# Case study: a three-helix minibinder on a nematode DB domain

The target is a DB domain-containing protein from Caenorhabditis, a domain whose function is unknown. The binder is a minibinder of 91 residues. Every structure and every outcome described here is computed; nothing was measured, so whether any of these designs really binds remains unknown.

Target sequence: MNRLAIALVLPLLAMAATPNEKLKQCCATLKDADKECVDRFCDFNAISQANILNFMSTCGERGPTVGQMWDCASLRHNHEQCCINKGVSGECLKYCTAHKGAPSDYLNYAFCTENFNEIRDCFHEHLDKNEPFKKL

The site combines two stretches of the target. One runs through Leu53, Asn54, Met56 and Ser57 on a helix. The other includes Leu107, Asn108, Ala110, Phe111 and Glu114, with Glu91 nearby on another helix. The surface is therefore mixed: greasy side chains lie beside polar ones and two acids.

Starting binder sequence: QEQEVSDEQIQQLAQELEQLIAETEKENPEIYRQLMQFFKFFVRQARKAERQNNEELKAALIKIARKYLKQMRRKRRKSKSKSKSKSKSSA

Here is the predicted structure of the unmutated complex.
């Protein structure tokens, strides 16, 4: 009797998608985004503070690519409070108010990439508790 | 050597940023403020890349700074054109 109950519980626990899996599910729907950029950079573990400049310099002028990947990561949620709690301040909070989309003038805010780990962690925490977009 | 070439490019971009900062200091306070903010970031990242011997970060920084300079020179030209037109209509 106890062995049957244990066996039924374990499969249910294995069904939860990770934030990184949810991010990849959204990125897979991006028909208009650059495939190389999605393959290289749609991963919370692949993007670091140092690597974010490489992402911007590679993908920043490839049409809707950066904006759509940002929407996938942020779920277009307002992360301002989470970012403030992690020490993000000033003009860099514009990256956190993702309900307005990614900033179109991202080069003016390039200095904010020094806060990317904090902003990324806010996006990751939110995706842990929410479903990804099914289609952009 | 790749390190010597990228270091020369970073030094040249720093000089271009400094020149544009000097030219805009009295001309346009908002452009000056934005350039100073980017320049401080550029210096911090260049020093980090040098300490870490990180050629990938140097290459990314060079690309971003070139794009930023191009954008800010355009913004400066638009701002000067608008200011000149507004002054003429006032007179």
């Amino acid at each position: 009797m106890n062995r049957l109950a244990i066996a039924l519980v374990l499969p249910l626990l294995a069904m939860a998608a990770t934030p990184n899996e949810k991010l990849k599910q959204c990125c897979a729907t991006l028909k208009d985004a650059d495939k190389e950029c999605v393959d290289r950079f749609c991963d919370f573990n692949a993007i670091s503070q140092a690597n974010i400049l490489n992402f911007m310099s590679t993908c920043g002028e490839r049409g809707p690519t950066v904006g759509q990947m940002w929407d996938c990561a942020s779920l277009r949620h307002n992360h301002e409070q989470c970012c403030i709690n992690k020490g993000v301040s000033g003009e860099c909070l514009k990256y956190c108010t993702a309900h307005k989309g990614a900033p179109s003038d991202y080069l003016n805010y390039a200095f904010c990439t020094e806060n990317f780990n904090e902003i990324r962690d806010c996006f990751h925490e939110h995706l842990d508790k929410n479903e990804p977009f099914k289609k952009l | 050597q790749e390190q010597e070439v990228s270091d020369e490019q970073i030094q040249q971009l720093a000089q271009e940023l400094e020149q544009l900062i000097a030219e805009t200091e009295k001309e346009n306070p908002e452009i000056y403020r934005q350039l100073m903010q980017f320049f401080k970031f550029f210096v911090r990242q260049a020093r980090k890349a040098e300490r870490q011997n990180n050629e990938e970060l140097k290459a990314a920084l060079i690309k971003i700074a070139r794009k930023y300079l191009k954008q800010m020179r355009r913004k400066r030209r638009k701002s000067k054109s608008k200011s000149k037109s507004k002054s003429k209509s006032s007179a």

In the starting design, helices 2 and 3 of the binder make the contacts. On helix 2, Arg33 and Arg44 form salt bridges with the target's Glu91 and Glu114, Gln37 and Gln45 hydrogen-bond to the same two acids, and Phe38 and Phe41 pack around Ala110. On helix 3, Ala60, Lys63, Ile64, Lys67, Tyr68 and Gln71 cover the stretch from Leu53 to Ser57, along with Leu107 and Asn108. Each design below changes the working design, meaning the best one so far.

1. The first design carries A60K, which replaces a small alanine on helix 3 with lysine. It scores far below the starting design, which remains the working design. Ala60 packs against the target's Leu53 and Asn54. With Lys60 the prediction no longer settles on a trustworthy placement, so no new contacts can be read. A likely reason is that a long, charged side chain does not suit a spot filled by a methyl group beside a leucine.

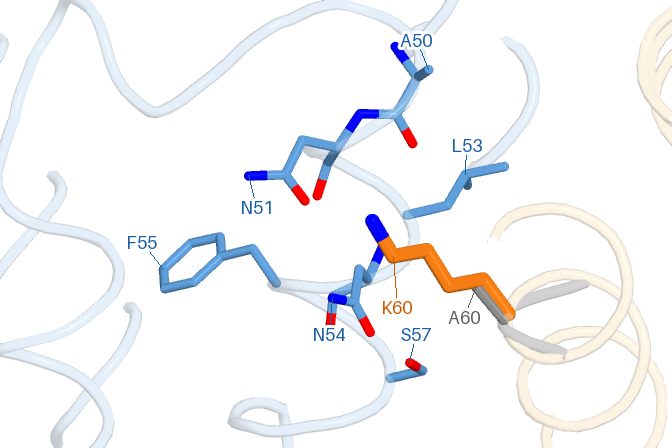
A60K laid onto the earlier design's pose, with the old side chain gray, the new one orange and the target's Ala50, Asn51, Leu53, Asn54, Phe55 and Ser57 blue. Throughout, dashed lines are the polar contacts of just the one model drawn; the text counts only contacts that most of the models share.

2. The next mutation is F39Y, on helix 2, which adds a hydroxyl to an aromatic ring. Its score is level with that of the working design, which is kept. Neither Phe39 nor Tyr39 has a lasting contact with the target, so there is little at the interface for this mutation to alter.

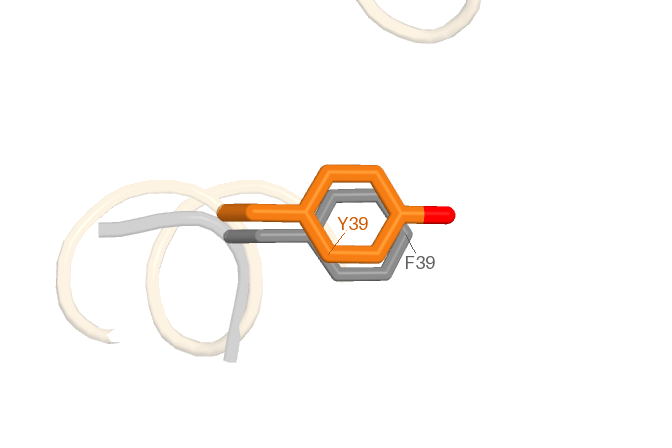
F39Y on helix 2 of the binder, with no target residue close enough to be drawn.

3. Two helix 2 mutations come together here: Q37N, which shortens a side chain, and R44Q, which removes a positive charge. The pair is expected to make a weaker binder, and the working design stays unchanged. Asn37 still packs on the target's Phe111 but loses the hydrogen bond to Glu91, while Gln44 keeps only a slight touch on Glu114 in place of a salt bridge. Gln45 also loses its hydrogen bond to Glu114. Weaker pairing with the target's two acids may explain the drop, though the design cannot say which mutation matters more.

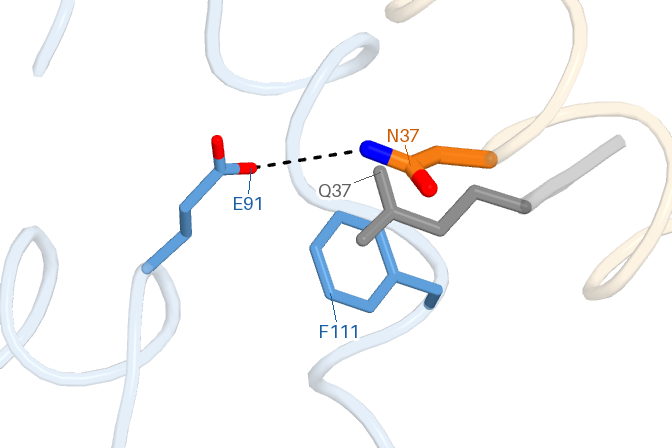
Q37N on helix 2, beside the target's Glu91 and Phe111.

4. K63H puts an imidazole ring in place of a lysine chain on helix 3. Predicted affinity is essentially unchanged, and the mutation is not carried forward. Lys63 packs on the target's Ser57, and His63 does the same. The like-for-like contact agrees with the even result.

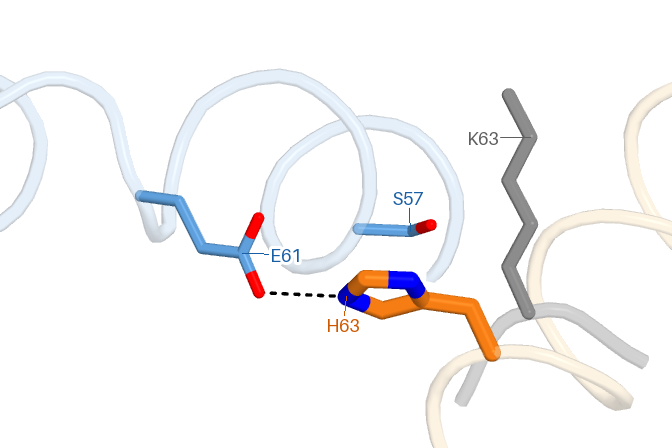
K63H on helix 3, beside the target's Ser57 and Glu61.

5. This design combines F41W on helix 2 with E56Y and I64K on helix 3. It scores far below the working design, which stands. Before the change, Phe41 packs on the target's Leu53, Ala110, Phe111 and Glu114, Ile64 packs on Met56, Ser57 and Leu107, and Glu56 only grazes Asn51. Afterwards none of the three has a reliable predicted placement. Placing a charge where Ile64 meets greasy residues is a plausible part of the trouble, but the three mutations cannot be separated.

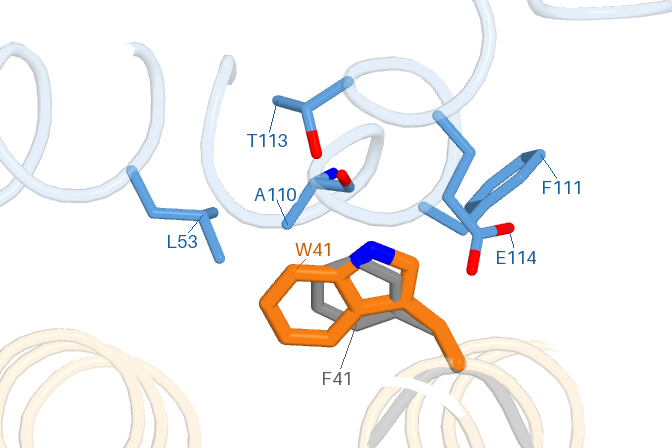
F41W laid onto the earlier design's pose, beside the target's Leu53, Ala110, Phe111, Thr113 and Glu114.

6. E56L swaps an acid for a greasy side chain on helix 3. The two designs score about the same, so the working design keeps Glu56. That glutamate has only a passing contact with the target's Asn51, whereas Leu56 packs on Asn54. The extra packing brings no predicted gain, perhaps because a polar asparagine offers little to a greasy partner.

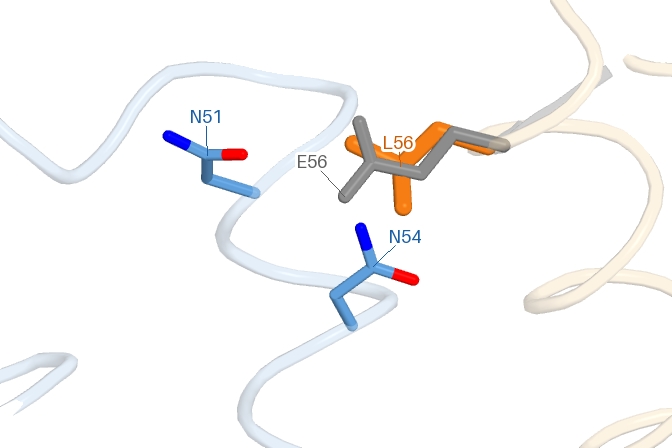
E56L on helix 3, beside the target's Asn51 and Asn54.

7. E56P and L57M are neighboring mutations on helix 3. Together they are expected neither to help nor to hurt, and neither is adopted. Pro56 has no lasting contact with the target, so the slight touch on Asn51 is gone. Met57 packs on Leu53, where Leu57 had only brushed Ala50 and Leu53. A small loss and a small gain may offset each other, but the design does not test them apart.

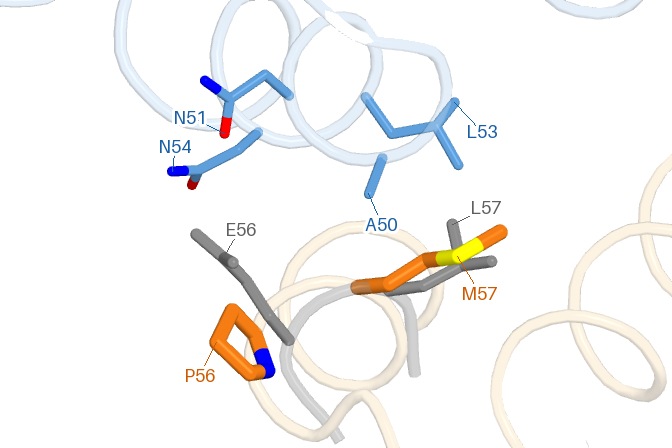
E56P and L57M on helix 3, beside the target's Ala50, Asn51, Leu53 and Asn54.

8. K75H lies further along helix 3. It scores on a par with the working design, and Lys75 is retained. Lysine here makes only marginal contact with the target's Asn108, and histidine makes none that lasts. Elsewhere, the binder's Glu56 now forms a salt bridge with the target's Arg40 and packs on Asn54. Those added contacts do not lift the score, and the contacts alone do not show why.

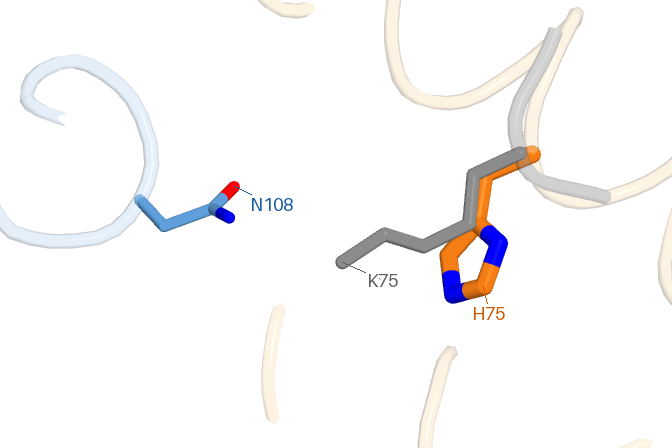
K75H on helix 3, beside the target's Asn108.

9. K67R exchanges one positively charged side chain on helix 3 for another. Predicted affinity is higher, and this becomes the working design. Lys67 hydrogen-bonds to the backbone of the target's Ser57. Arg67 keeps that bond and also packs on Ser57, Glu61 and Leu107. In the same model, Glu56 pairs with Arg40 and packs on Asn54, and Leu57 packs on Leu53. The likeliest reason is arginine's larger head group, which can cover more of the surface while keeping its charge.

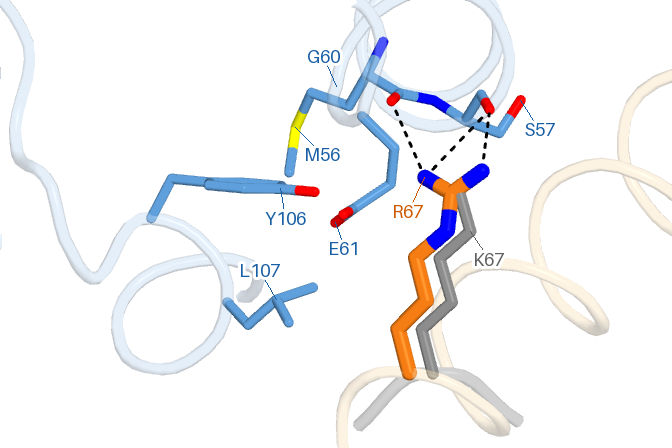
K67R on helix 3, beside the target's Met56, Ser57, Gly60, Glu61, Tyr106 and Leu107.

10. I64L trades one greasy side chain for another of equal size on helix 3. The outcome is a tie, and Ile64 stays in the working design. Ile64 packs on the target's Met56, Ser57 and Leu107; Leu64 keeps the first two and reaches Leu53 instead of Leu107. Arg67 also loses its packing on Leu107. The greasy character of the position is preserved, which fits the even score.

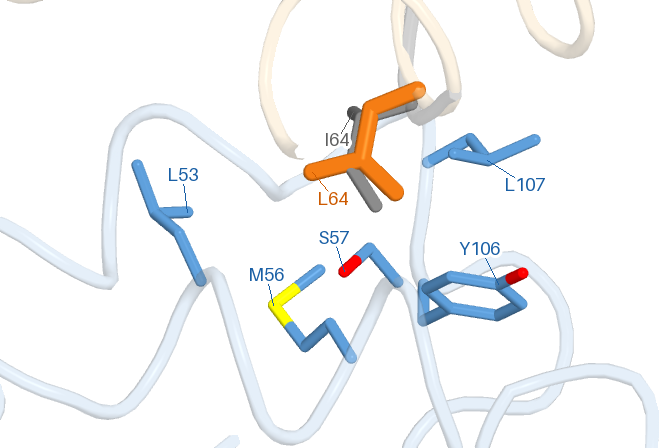
I64L on helix 3, beside the target's Leu53, Met56, Ser57, Tyr106 and Leu107.

11. E55Q removes a negative charge from helix 3. Its predicted affinity matches that of the working design, which is left as it is. Neither Glu55 nor Gln55 has a lasting contact with the target, so the interface gives no reason to expect a difference.

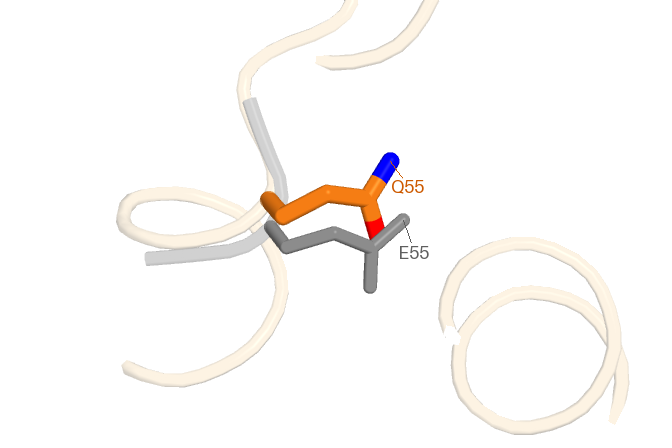
E55Q on helix 3, with no target residue close enough to be drawn.

12. Here Q37R on helix 2 is paired with I64L on helix 3. The design is expected to be a stronger binder, and both mutations enter the working design. Gln37 hydrogen-bonds to the target's Glu91 and packs on Phe111. Arg37 keeps the packing, forms a salt bridge with Glu91 and adds a hydrogen bond to the backbone of Asn108. Leu64 packs on Leu53, Met56, Ser57 and Leu107. Nearby, Gln34 now packs on Asn108, and Gln71 hydrogen-bonds to Asp105 rather than Asn108. Since I64L alone made no difference in the same background, the gain probably depends on Q37R, whose positive charge suits an acidic partner.

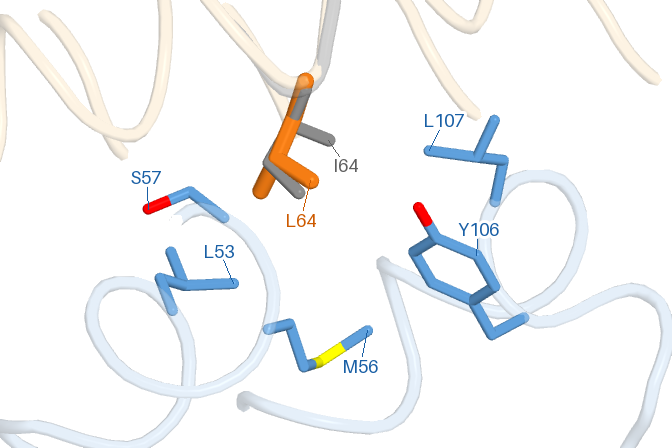
I64L on helix 3, as made alongside Q37R, beside the target's Leu53, Met56, Ser57, Tyr106 and Leu107.

13. R37K keeps the positive charge on helix 2 but changes its shape. It scores below the working design, so Arg37 remains. Lys37 still has the salt bridge with the target's Glu91 and the packing on Phe111, but not the hydrogen bond to the backbone of Asn108. Arg33 loses its own salt bridge with Glu91, Gln34 no longer packs on Asn108, and Gln71 bonds to Asn108 instead of Asp105. Lysine's smaller capacity for hydrogen bonding may account for the drop.

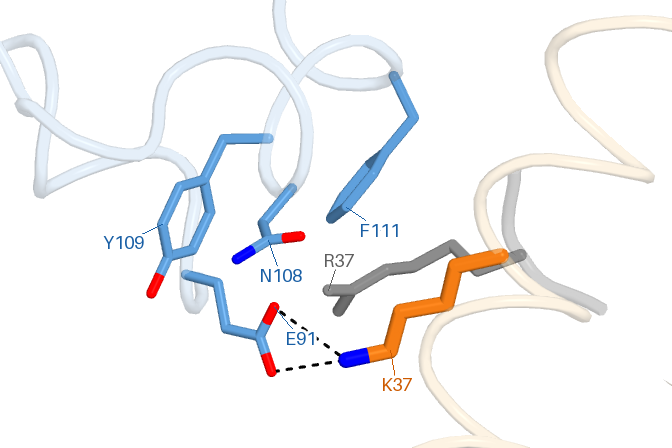
R37K on helix 2, beside the target's Glu91, Asn108, Tyr109 and Phe111.

14. E27D on helix 1 accompanies R37Q on helix 2. Predicted affinity is lower, and neither mutation is kept. Position 27 has no lasting contact with the target before or after. Gln37 hydrogen-bonds to Glu91 and packs on Phe111, but the salt bridge and the bond to the backbone of Asn108 are gone. Losing the positive charge opposite Glu91 is the likelier cause, although E27D was not tested alone.

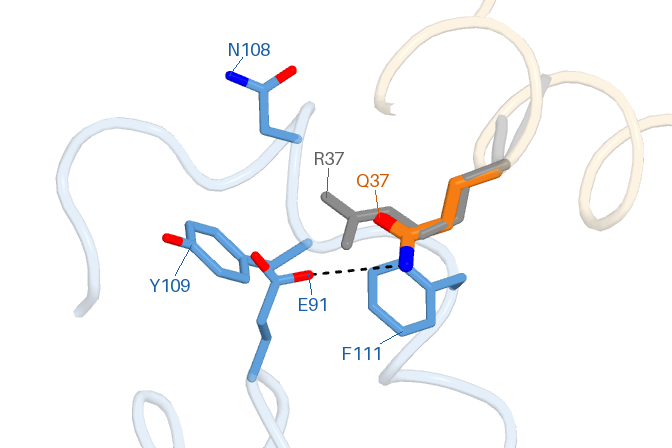
R37Q on helix 2, beside the target's Glu91, Asn108, Tyr109 and Phe111.

15. Three mutations arrive together: E4P in a loop, F41M on helix 2 and K63I on helix 3. The design scores above its predecessor and becomes the working design. Position 4 has no lasting contact with the target in either form. Phe41 packs on Leu53, Ala110, Phe111 and Glu114; Met41 keeps Ala110 and Phe111 and adds Thr113. Ile63 packs on Ser57, as Lys63 did. Gln45 loses its hydrogen bond to Glu114. With contacts both lost and gained, the model does not explain the improvement or assign it to one mutation.

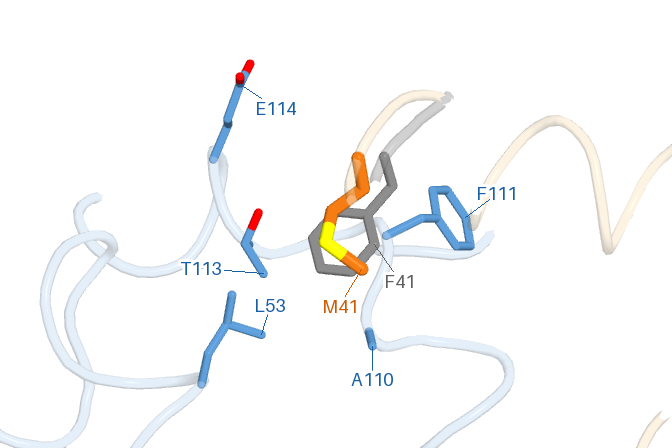
F41M on helix 2, beside the target's Leu53, Ala110, Phe111, Thr113 and Glu114.

16. Q45L makes a polar position on helix 2 greasy. It is expected to hurt binding, and Gln45 stays. In the working design Gln45 packs on the target's Leu53. Leu45 does so too, and the binder's Leu61 joins it there. The contacts therefore look no poorer, and they leave the lower score unexplained.

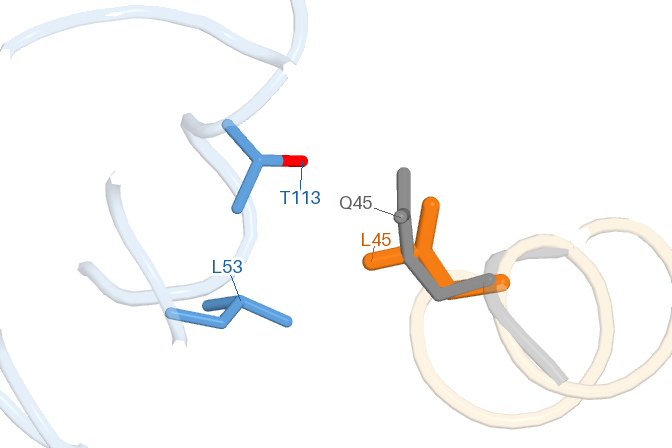
Q45L on helix 2, beside the target's Leu53 and Thr113.

17. R44K on helix 2 is combined with A60S and I63Q on helix 3. The score hardly moves, and the working design is kept. Lys44 still packs on the target's Glu114, but the salt bridge made by Arg44 is absent. Ser60 hydrogen-bonds to Ser57 where Ala60 packed on Leu53 and Asn54, and Gln63 packs on Ser57 as Ile63 did. Gln34 loses its packing on Asn108. These modest exchanges may balance out, but the design cannot show how each mutation acts alone.

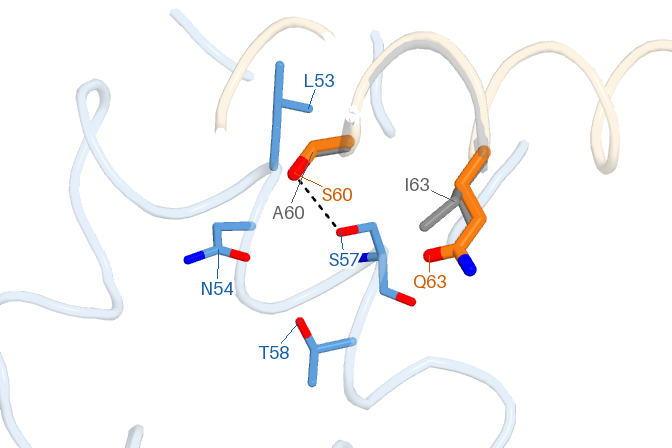
A60S and I63Q on helix 3, beside the target's Leu53, Asn54, Ser57 and Thr58.

The best design overall is the one from paragraph 15, carrying E4P, Q37R, F41M, K63I, I64L and K67R. It scores far above the starting design, and its interface is predicted with confidence.

Final binder sequence: QEQPVSDEQIQQLAQELEQLIAETEKENPEIYRQLMRFFKMFVRQARKAERQNNEELKAALIILARRYLKQMRRKRRKSKSKSKSKSKSSA

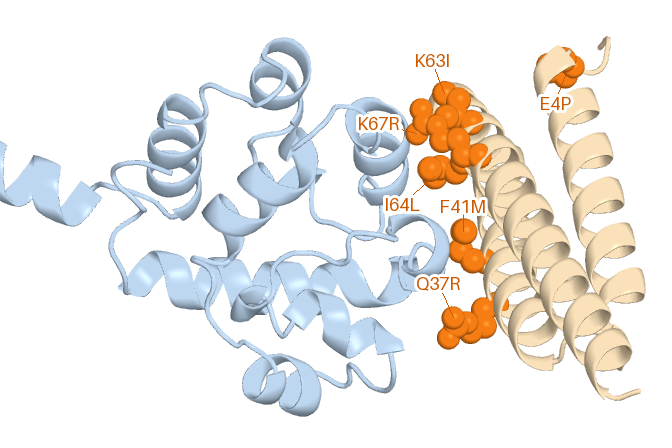
The whole final complex, with the target pale blue, the binder pale orange and the side chains that differ from the start shown as orange spheres.

What the predictions favor is a binder that matches charge to the target's acids and keeps greasy or small side chains where the surface is greasy. Position 37 offers the clearest lesson. Arginine opposite Glu91, resting on Phe111, outscores lysine, and it also outscores glutamine in a comparison that included E27D. The bond to the backbone of Asn108 is less certain as an explanation, because the final model lacks it. Position 67 also favors arginine over lysine: it hydrogen-bonds to the backbone of Ser57 and packs on Glu61 and Leu107.

Position 64 calls for a greasy side chain near Leu53, Met56 and Ser57. Isoleucine and leucine serve equally well, while lysine appeared only in a failed trio. Position 60 should stay small. Lysine alone is strongly disfavored there, and serine was tolerated only as part of a group. Methionine at 41, against Ala110, Phe111 and Thr113, belongs to the best design, but its own share of the gain is unknown. Tryptophan there was tried only in the failed trio.

At position 44, a positive charge facing Glu114 is a sensible choice, though the evidence comes from combined mutations and the salt bridge itself may not be essential. Position 45 favors glutamine over leucine, for reasons the contacts do not reveal. Position 63 tolerates several side chains against Ser57, and positions 39 and 55, which lie away from the target, offered no gain. The main things to avoid are a lysine at position 60 and the loss of arginine at position 37.